The binder covers a largely helical surface of an anti-sigma factor antagonist from an Acidobacteriota bacterium. Nonpolar side chains make up much of this patch, with serines and arginines among them.

Target sequence: MGLQISIRESADVTILDLQGKATIGVDGDLLSVQLKKLVAKGVRKLLLNLEDVTQLDSSGISAVVGTYVSLSRQGGSLKLLCPGGRVHDVLRVIRLADFIPTFENETQALASFRPQGYAAKP

Starting minibinder, 86 residues: MTAQELYDALEDANLENFFSSQMKFIFFLMENLPEEAEKALDFILKKLSEKKVKKMTDEDFEKFKAEVKEFFKKAMEKYEAEQAAQ

A model of the two together, with the target as the first chain:
Amino acid sequence: MGLQISIRESADVTILDLQGKATIGVDGDLLSVQLKKLVAKGVRKLLLNLEDVTQLDSSGISAVVGTYVSLSRQGGSLKLLCPGGRVHDVLRVIRLADFIPTFENETQALASFRPQGYAAKP
Amino acid sequence: MTAQELYDALEDANLENFFSSQMKFIFFLMENLPEEAEKALDFILKKLSEKKVKKMTDEDFEKFKAEVKEFFKKAMEKYEAEQAAQ
Repeated sequence: MGLQISIRESADVTILDLQGKATIGVDGDLLSVQLKKLVAKGVRKLLLNLEDVTQLDSSGISAVVGTYVSLSRQGGSLKLLCPGGRVHDVLRVIRLADFIPTFENETQALASFRPQGYAAKP
Repeated sequence: MTAQELYDALEDANLENFFSSQMKFIFFLMENLPEEAEKALDFILKKLSEKKVKKMTDEDFEKFKAEVKEFFKKAMEKYEAEQAAQ
């Protein structure tokens, strides 16, 4: 069992919770297909939760970068939730975290999609 | 920013700047030649897994830069050929 994907929503933000390995083969294809489906359905604010991802290779990273570009073209946003660990270190080393907004905390990540009061207050 | 400007930034990059410039070019490729972007990521990650960045000597880093620049040079040539065929 390589990659598990769960979908949540918080207001107008779609959250993908990933668990396991997002690597070349069936698991990387699964991630890519799911991300493309969400964008095609009109999702524009997407938070990708990498907290429980144990391995992310070029296939997984390509799916992330491709989705970022696609959403950006459509006026949307892709952001990452990655509190730490090996995956976070990879994102830092290749400087991907400098280009895609990356947060250590879900509350902060969700707040970043809203100018003010989006998630909690009128 | 043009493909040439992105490639030129790689020529002048030191260790701290090179990874940022490399990622900018990856984003450019993802938008324009997505198959080349994935190949570039695969190449880069394989090279980095062979030797951790913090353990690279200056010689290791120069070899890494040269290999990445050559990959991007070929990708830039493909991009420019497609633009000229318009």

All structures and outcomes here are computed rather than measured. Each round mutates the incumbent, the best design so far. Target residues are always labelled as such, and all others belong to the binder, which initially meets the target through helices 2 and 3.

Problem: What happens to binding if we go with M23Y+F27Y+E38Y?

Solution: Predicted binding gets far weaker. On helix 2, Met23 and Phe27 share target Leu96 and Phe99, while Glu38 on helix 3 touches target Ser62. The variant cannot be placed reliably. Tyrosine's bulk or hydroxyl may suit the nonpolar patch poorly, but no single mutation can be blamed.

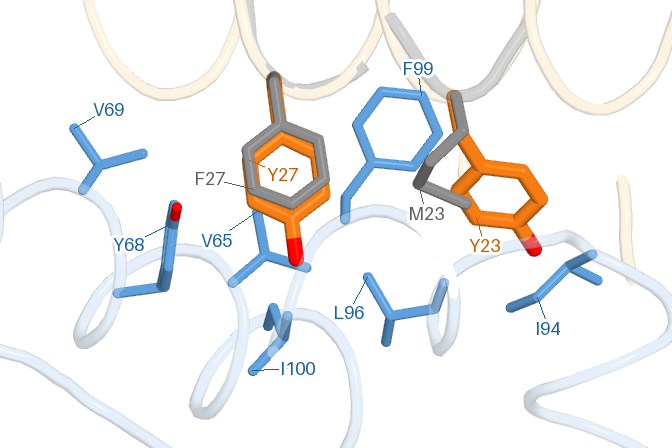
F27Y+M23Y overlaid on the incumbent's pose, with old side chains gray, new ones orange and target residues, including Tyr68, Leu96 and Phe99, blue. Only one of the repeated predictions is pictured each time, with dashes for its possible hydrogen bonds; the discussion ignores those that don't recur across predictions.

Problem: Would one anticipate F19Y+E31D+E38Q binding less well than the incumbent?

Solution: No, comparable binding is predicted, and the starting design stays. Tyr19 keeps the contact with target Arg95, Asp31 the salt bridge to target Arg73, and Gln38 the contact with target Ser62. Elsewhere, Leu48 picks up target Val93 and Leu45 target Ile94, while Met23 loses target Leu96, changes that may offset each other.

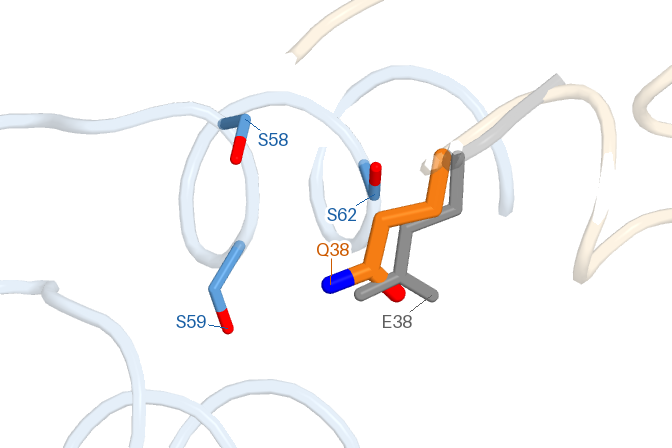
E38Q beside target Ser58, Ser59 and Ser62.

Problem: In deciding which designs to keep, should we expect E31D alone to bind worse than the incumbent?

Solution: Yes, it is predicted to bind far worse. Glu31 on helix 2 rests against target Val69 and pairs with target Arg73. Aspartate keeps the charge with less reach, and no dependable pose emerges. The contacts do not explain why the previous combination tolerates it.

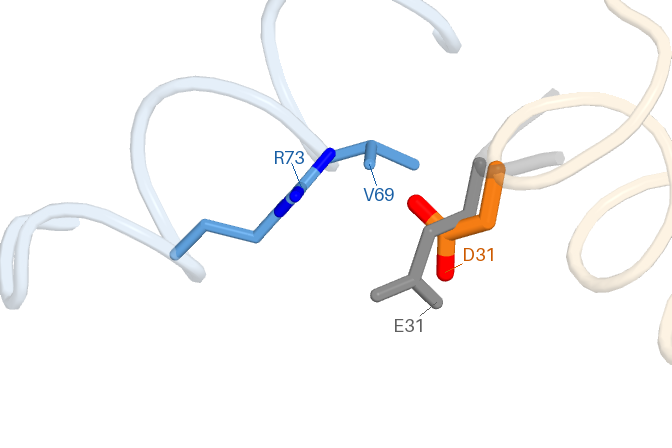
E31D with target Val69 and Arg73.

Problem: Does S20D+M30T+L41Y bind less well than the incumbent?

Solution: Yes, far less well in the prediction. Ser20 only grazes the target, but Met30 on helix 2 spans target Ser62, Val65, Gly66 and Val69, and Leu41 on helix 3 meets target Ser58, Ile61 and Ser62. The variant's placement is uncertain, perhaps because this aliphatic cover is disrupted.

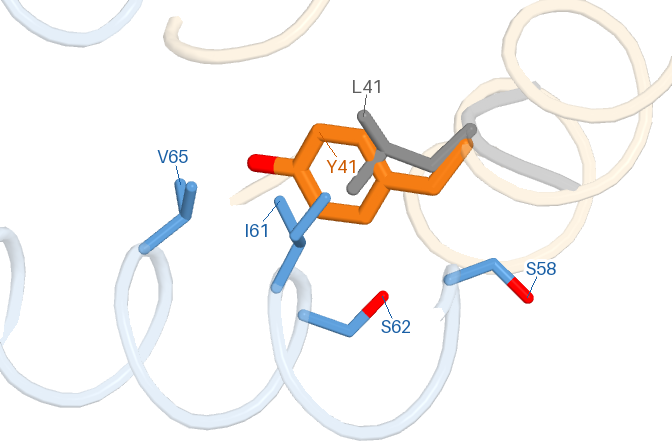
L41Y overlaid on the incumbent's pose, near target Ser58, Ile61 and Ser62.

Problem: Evaluate L45M: better binder, worse binder, or equivalent?

Solution: A far worse predicted binder. Leu45 on helix 3 lies against target Asp57, Ser58 and Ile61. Methionine is also nonpolar, though longer and more flexible, yet yields no trustworthy complex, leaving the cause unclear.

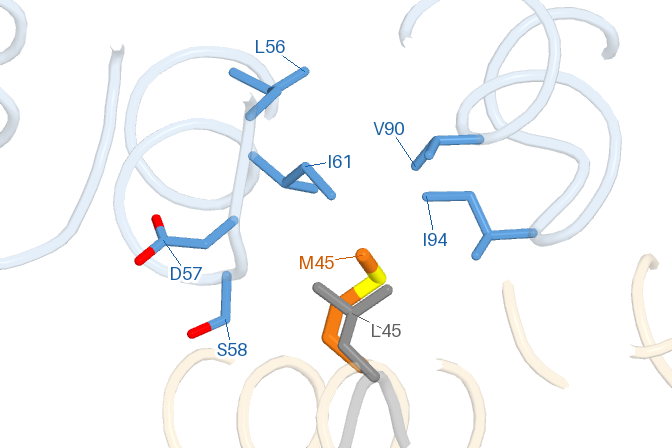
L45M among target Asp57, Ser58, Ile61 and Val90.

Problem: What happens to binding with L15P+S20A?

Solution: Predicted binding improves, and both mutations enter the incumbent. On helix 2, neither Leu15 nor Pro15 makes lasting target contact, and Ala20 brushes target Arg95 and Phe99 as serine does. The contacts do not explain the gain. Proline's rigidity or alanine's preference for helices might help shape the binder.

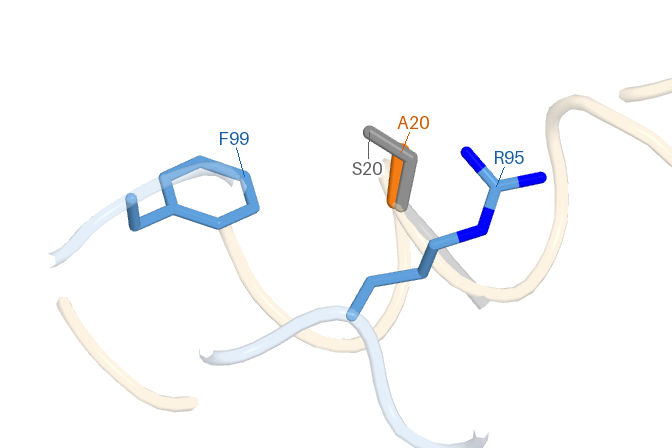
S20A near target Arg95 and Phe99.

Problem: Would one anticipate weaker binding from F27I?

Solution: No, better binding is predicted, and Ile27 is carried forward. Phe27 touches target Val65, Tyr68, Val69, Leu96, Phe99 and Ile100, whereas isoleucine retains only target Phe99. Leu45 also loses target Asp57. The smaller side chain may let the helix settle more comfortably despite touching less.

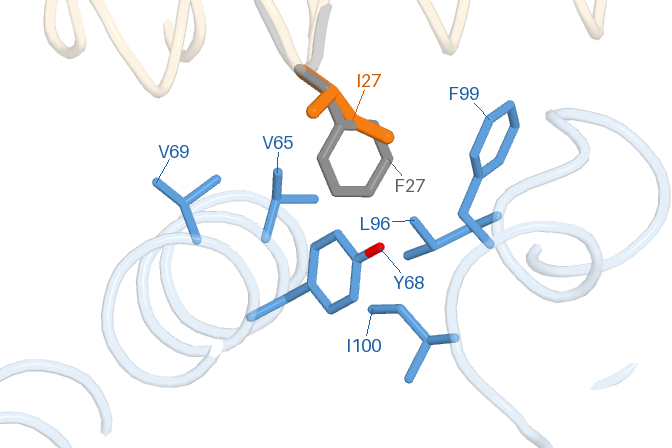
F27I facing target Val65, Tyr68, Val69 and Phe99.

Problem: Should E31D, applied to this incumbent, make it bind worse?

Solution: Yes, worse binding is expected. Here Glu31 makes a backbone hydrogen bond to target Arg73. Asp31 trades that for a salt bridge and still touches target Val69, so gaining a charge pair does not guarantee improvement.

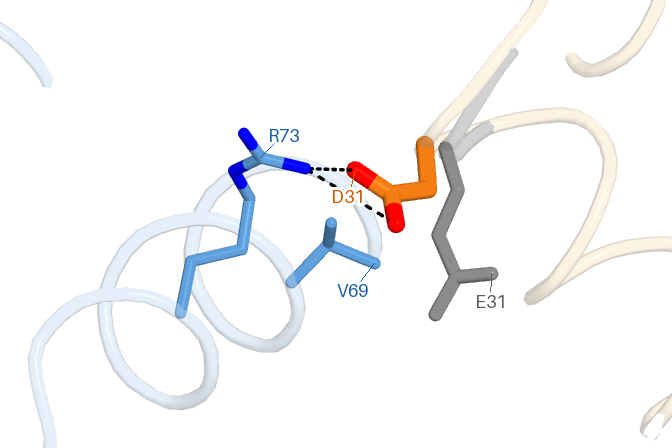
E31D beside target Val69 and Arg73.

Problem: Does F19W bind less well than the incumbent?

Solution: Yes, modelled binding is far weaker. Phe19 on helix 2 leans on Arg95 in a target loop. Tryptophan keeps that contact and adds target Val93, while Glu31 pairs with target Arg73 and Leu45 regains target Asp57. These gains leave the loss unexplained, although the larger ring might shift the binder unfavorably.

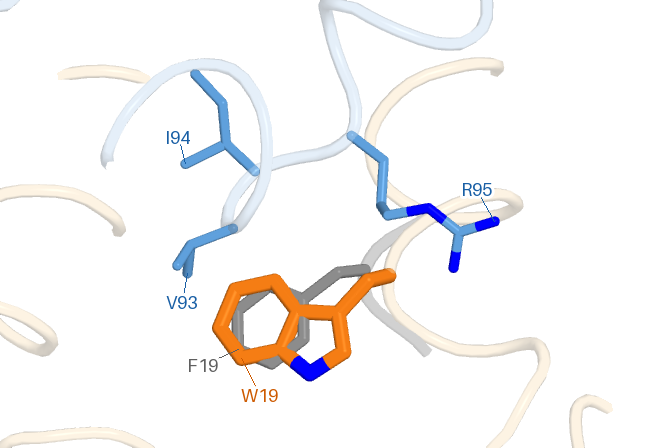
F19W with target Val93, Ile94 and Arg95.

Problem: Is E16Q+F19Y better, worse, or equivalent?

Solution: About equivalent by prediction, so neither mutation is kept. On helix 2, Gln16 preserves the backbone hydrogen bond to target Arg95 and adds another hydrogen bond to it. Tyr19 rests on that arginine as phenylalanine does, and Val53 gains target Val93. The new bond may merely replace one with water.

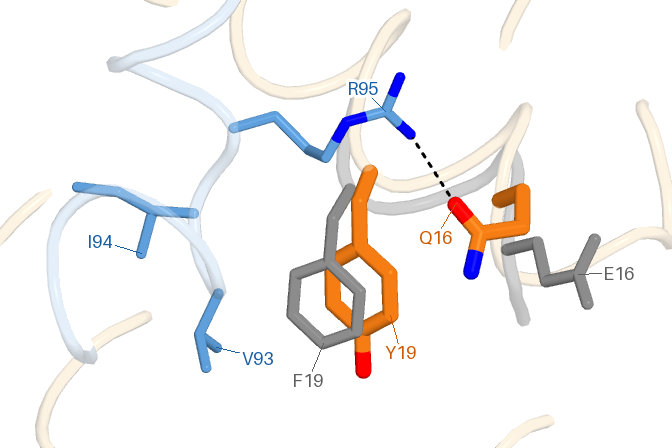
E16Q+F19Y near target Val93, Ile94 and Arg95.

Problem: What happens if we go with E31D+L45M+V68S?

Solution: Computed binding improves, and all three join the incumbent. Asp31 forms the salt bridge with target Arg73. Met45 keeps target Ser58 and Ile61 and reaches target Val90, while Leu48 gains target Val93. Glu38 and Asp42 lose packing against target Ser62 and Ser58, respectively. Position 68, on helix 4, has no consistent target contact before or after. E31D and L45M each fare badly alone in earlier designs, so their effect appears to depend on context.

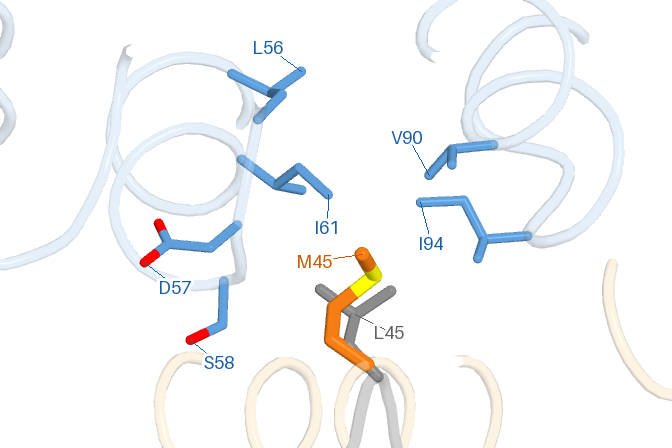
L45M with target Ser58, Ile61, Val90 and Ile94.

Problem: Would one anticipate A20Q+M23W+D31W binding less well?

Solution: Yes, much weaker binding is predicted. Position 20 switches from target Arg95 to target Phe99, Trp23 hydrogen-bonds to the backbone of target Ile94, and Trp31 touches target Arg73 without a salt bridge. Helix 3 gains contact with target Ile94, but Glu16 loses its bond to target Arg95. The added bulk may displace helix 2.

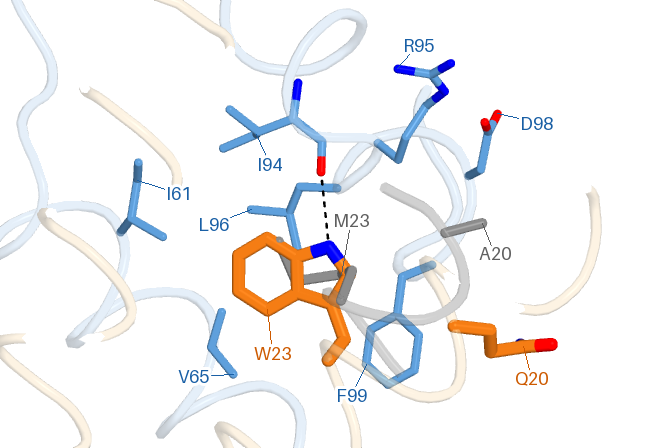
A20Q+M23W among target Ile94, Arg95, Leu96 and Phe99.

Problem: As we choose what to keep, should M30L bind worse than the incumbent?

Solution: Yes, far worse according to the prediction. Met30 lies across the target helix at Gly66, where the absence of a side chain leaves room. Leucine gives no convincing pose, suggesting that its branched shape fits less well than methionine's slender chain.

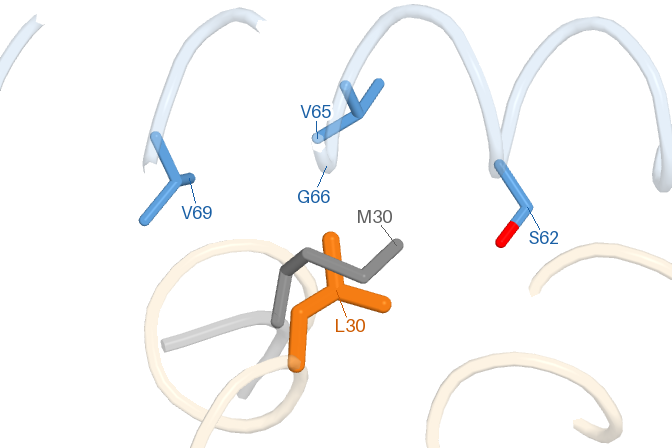
M30L facing target Ser62, Val65, Gly66 and Val69.

Problem: Does M23A+M30Q bind less well than the incumbent?

Solution: Yes, predicted binding falls sharply, and the binder's position is unresolved. Met23 contacts target Ile94, Arg95, Leu96 and Phe99, a span alanine is unlikely to cover. Glutamine puts a polar amide where Met30 meets the target's valines. Either change could be responsible.

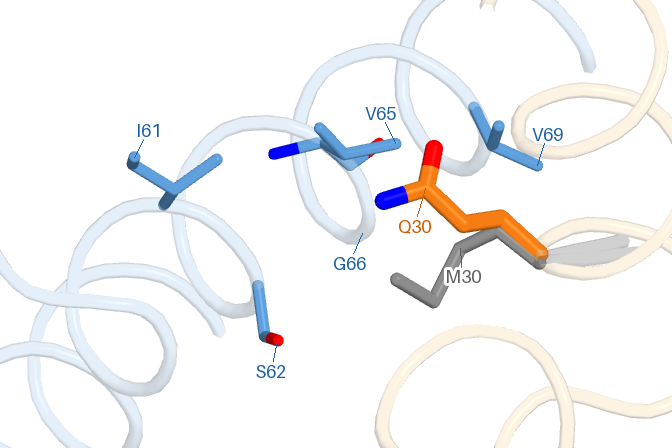
M30Q overlaid on the incumbent's pose, near target Val65, Gly66 and Val69.

Problem: Evaluate M30Y: better, worse, or equivalent?

Solution: Far worse, as modelled. Tyr30 retains methionine's partners and adds a hydrogen bond to target Ser62. However, Phe19 loses target Arg95 and Ile27 loses target Tyr68, which it touches in this incumbent. The ring may lever helix 2 out of position.

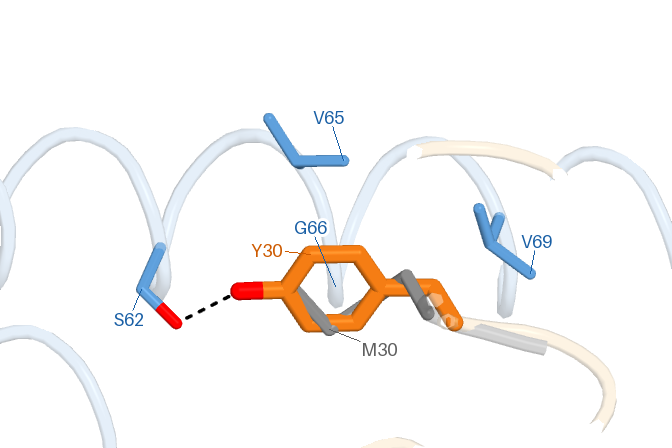
M30Y with target Ser62, Val65, Gly66 and Val69.

Problem: What does E16D+I27F+M30N do to binding?

Solution: It becomes far weaker in the prediction, with no reliable pose. The mutations shorten the residue bonded to target Arg95, restore the ring beside target Phe99, and put a short amide opposite target Val65. Losing Met30 is a plausible cause, though it is not isolated here.

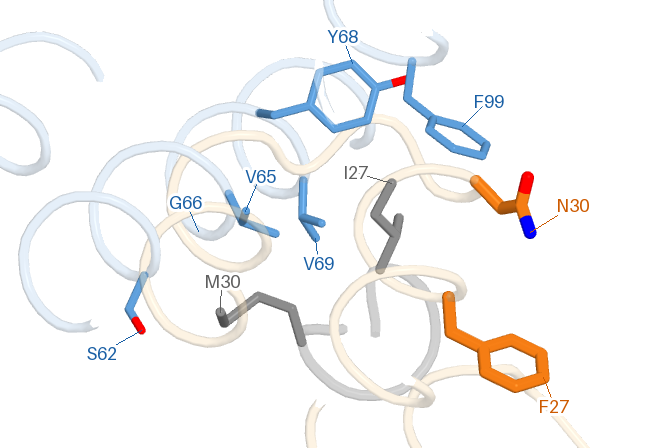
I27F+M30N overlaid on the incumbent's pose, near target Val65, Tyr68 and Phe99.

Problem: Would one anticipate weaker binding from M23W alone?

Solution: Yes, far weaker binding is expected. Trp23 adds target Ile61 and Val65 and bonds to the backbone of target Ile94. Yet positions 16, 20 and 23 all lose their contacts with target Arg95, and Ile27 exchanges target Tyr68 for target Val65 and Val69. The large ring seems to disturb the fit along the target loop.

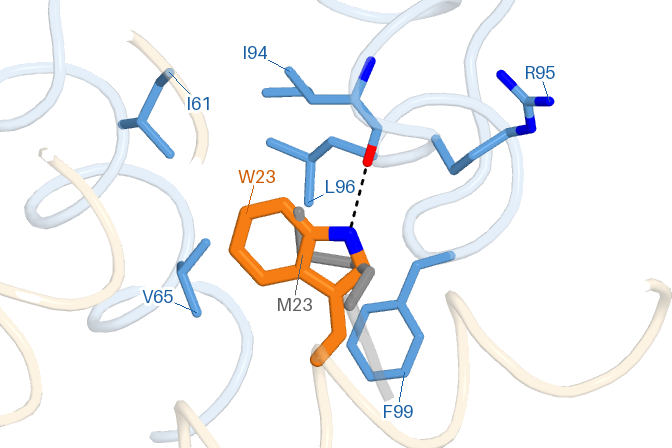
M23W among target Ile61, Val65, Ile94 and Arg95.

Problem: In sorting out which designs to keep, should we expect A20M+M23L+L41M to bind worse than the incumbent?

Solution: Yes, far worse by prediction, and the modelled placement is unreliable. Ala20 touches target Arg95, Met23 spans target Ile94 and Phe99, and Leu41 covers target Ile61 and Ser62. All the replacements are nonpolar, so shape probably matters, though their effects cannot be separated.

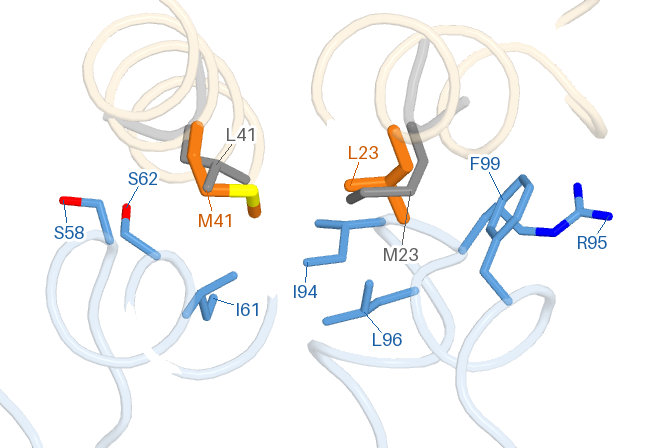
M23L+L41M overlaid on the incumbent's pose, near target Ile61, Ile94 and Phe99.

Problem: Does D31L bind less well than the incumbent?

Solution: Yes, it is predicted to bind less well, and the incumbent stays. Leu31 touches target Val69 and Arg73 but cannot reproduce aspartate's salt bridge, which suggests that, in this design, negative charge is useful beside the arginine.

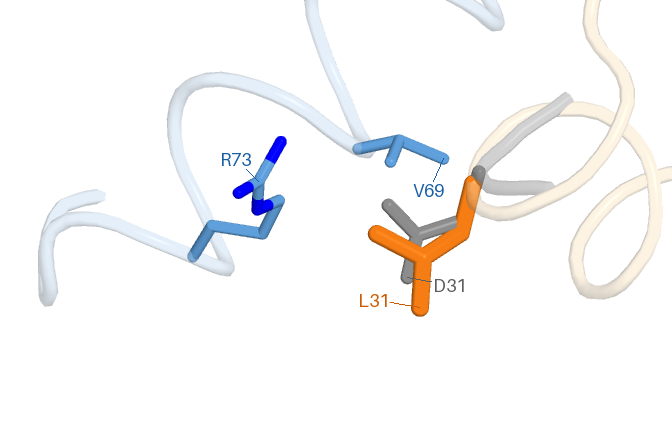
D31L beside target Val69 and Arg73.

The best design overall carries L15P+S20A+F27I+E31D+L45M+V68S. Its interface is confidently modelled, and it is predicted to bind far better than the start.

Final sequence: MTAQELYDALEDANPENFFASQMKFIIFLMDNLPEEAEKALDFIMKKLSEKKVKKMTDEDFEKFKAESKEFFKKAMEKYEAEQAAQ

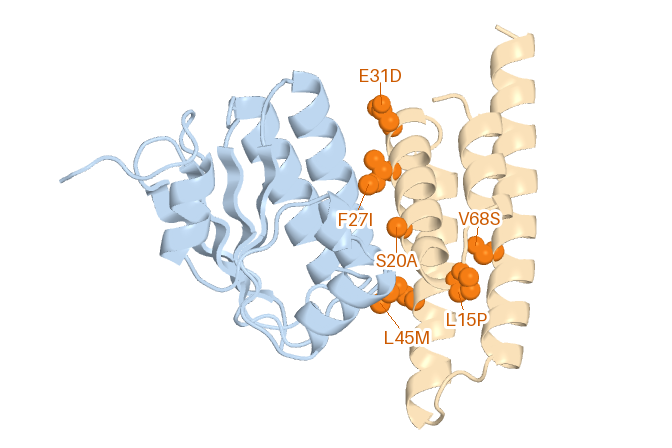
The final complex, with the target pale blue, the binder pale orange and side chains that differ from the start as orange spheres.

The predictions favor flexible, nonpolar side chains at two central interface positions on helix 2: Met23 against target Ile94, Leu96 and Phe99, and Met30 across target Val65, Gly66 and Val69. At position 27, which lies between them, isoleucine is preferred to phenylalanine. Glu16's backbone hydrogen bond and Phe19's ring engage target Arg95, while an acidic residue at 31 suits target Arg73. On helix 3, aliphatic Leu41, Met45 and Leu48 cover target Ile61, Val90 and Val93, and Asp42 hydrogen-bonds to target Ser58. E31D and L45M are favored only in combination with other changes. The predictions argue against replacing either central methionine or placing tryptophan at 19 or 23, even when doing so adds contacts.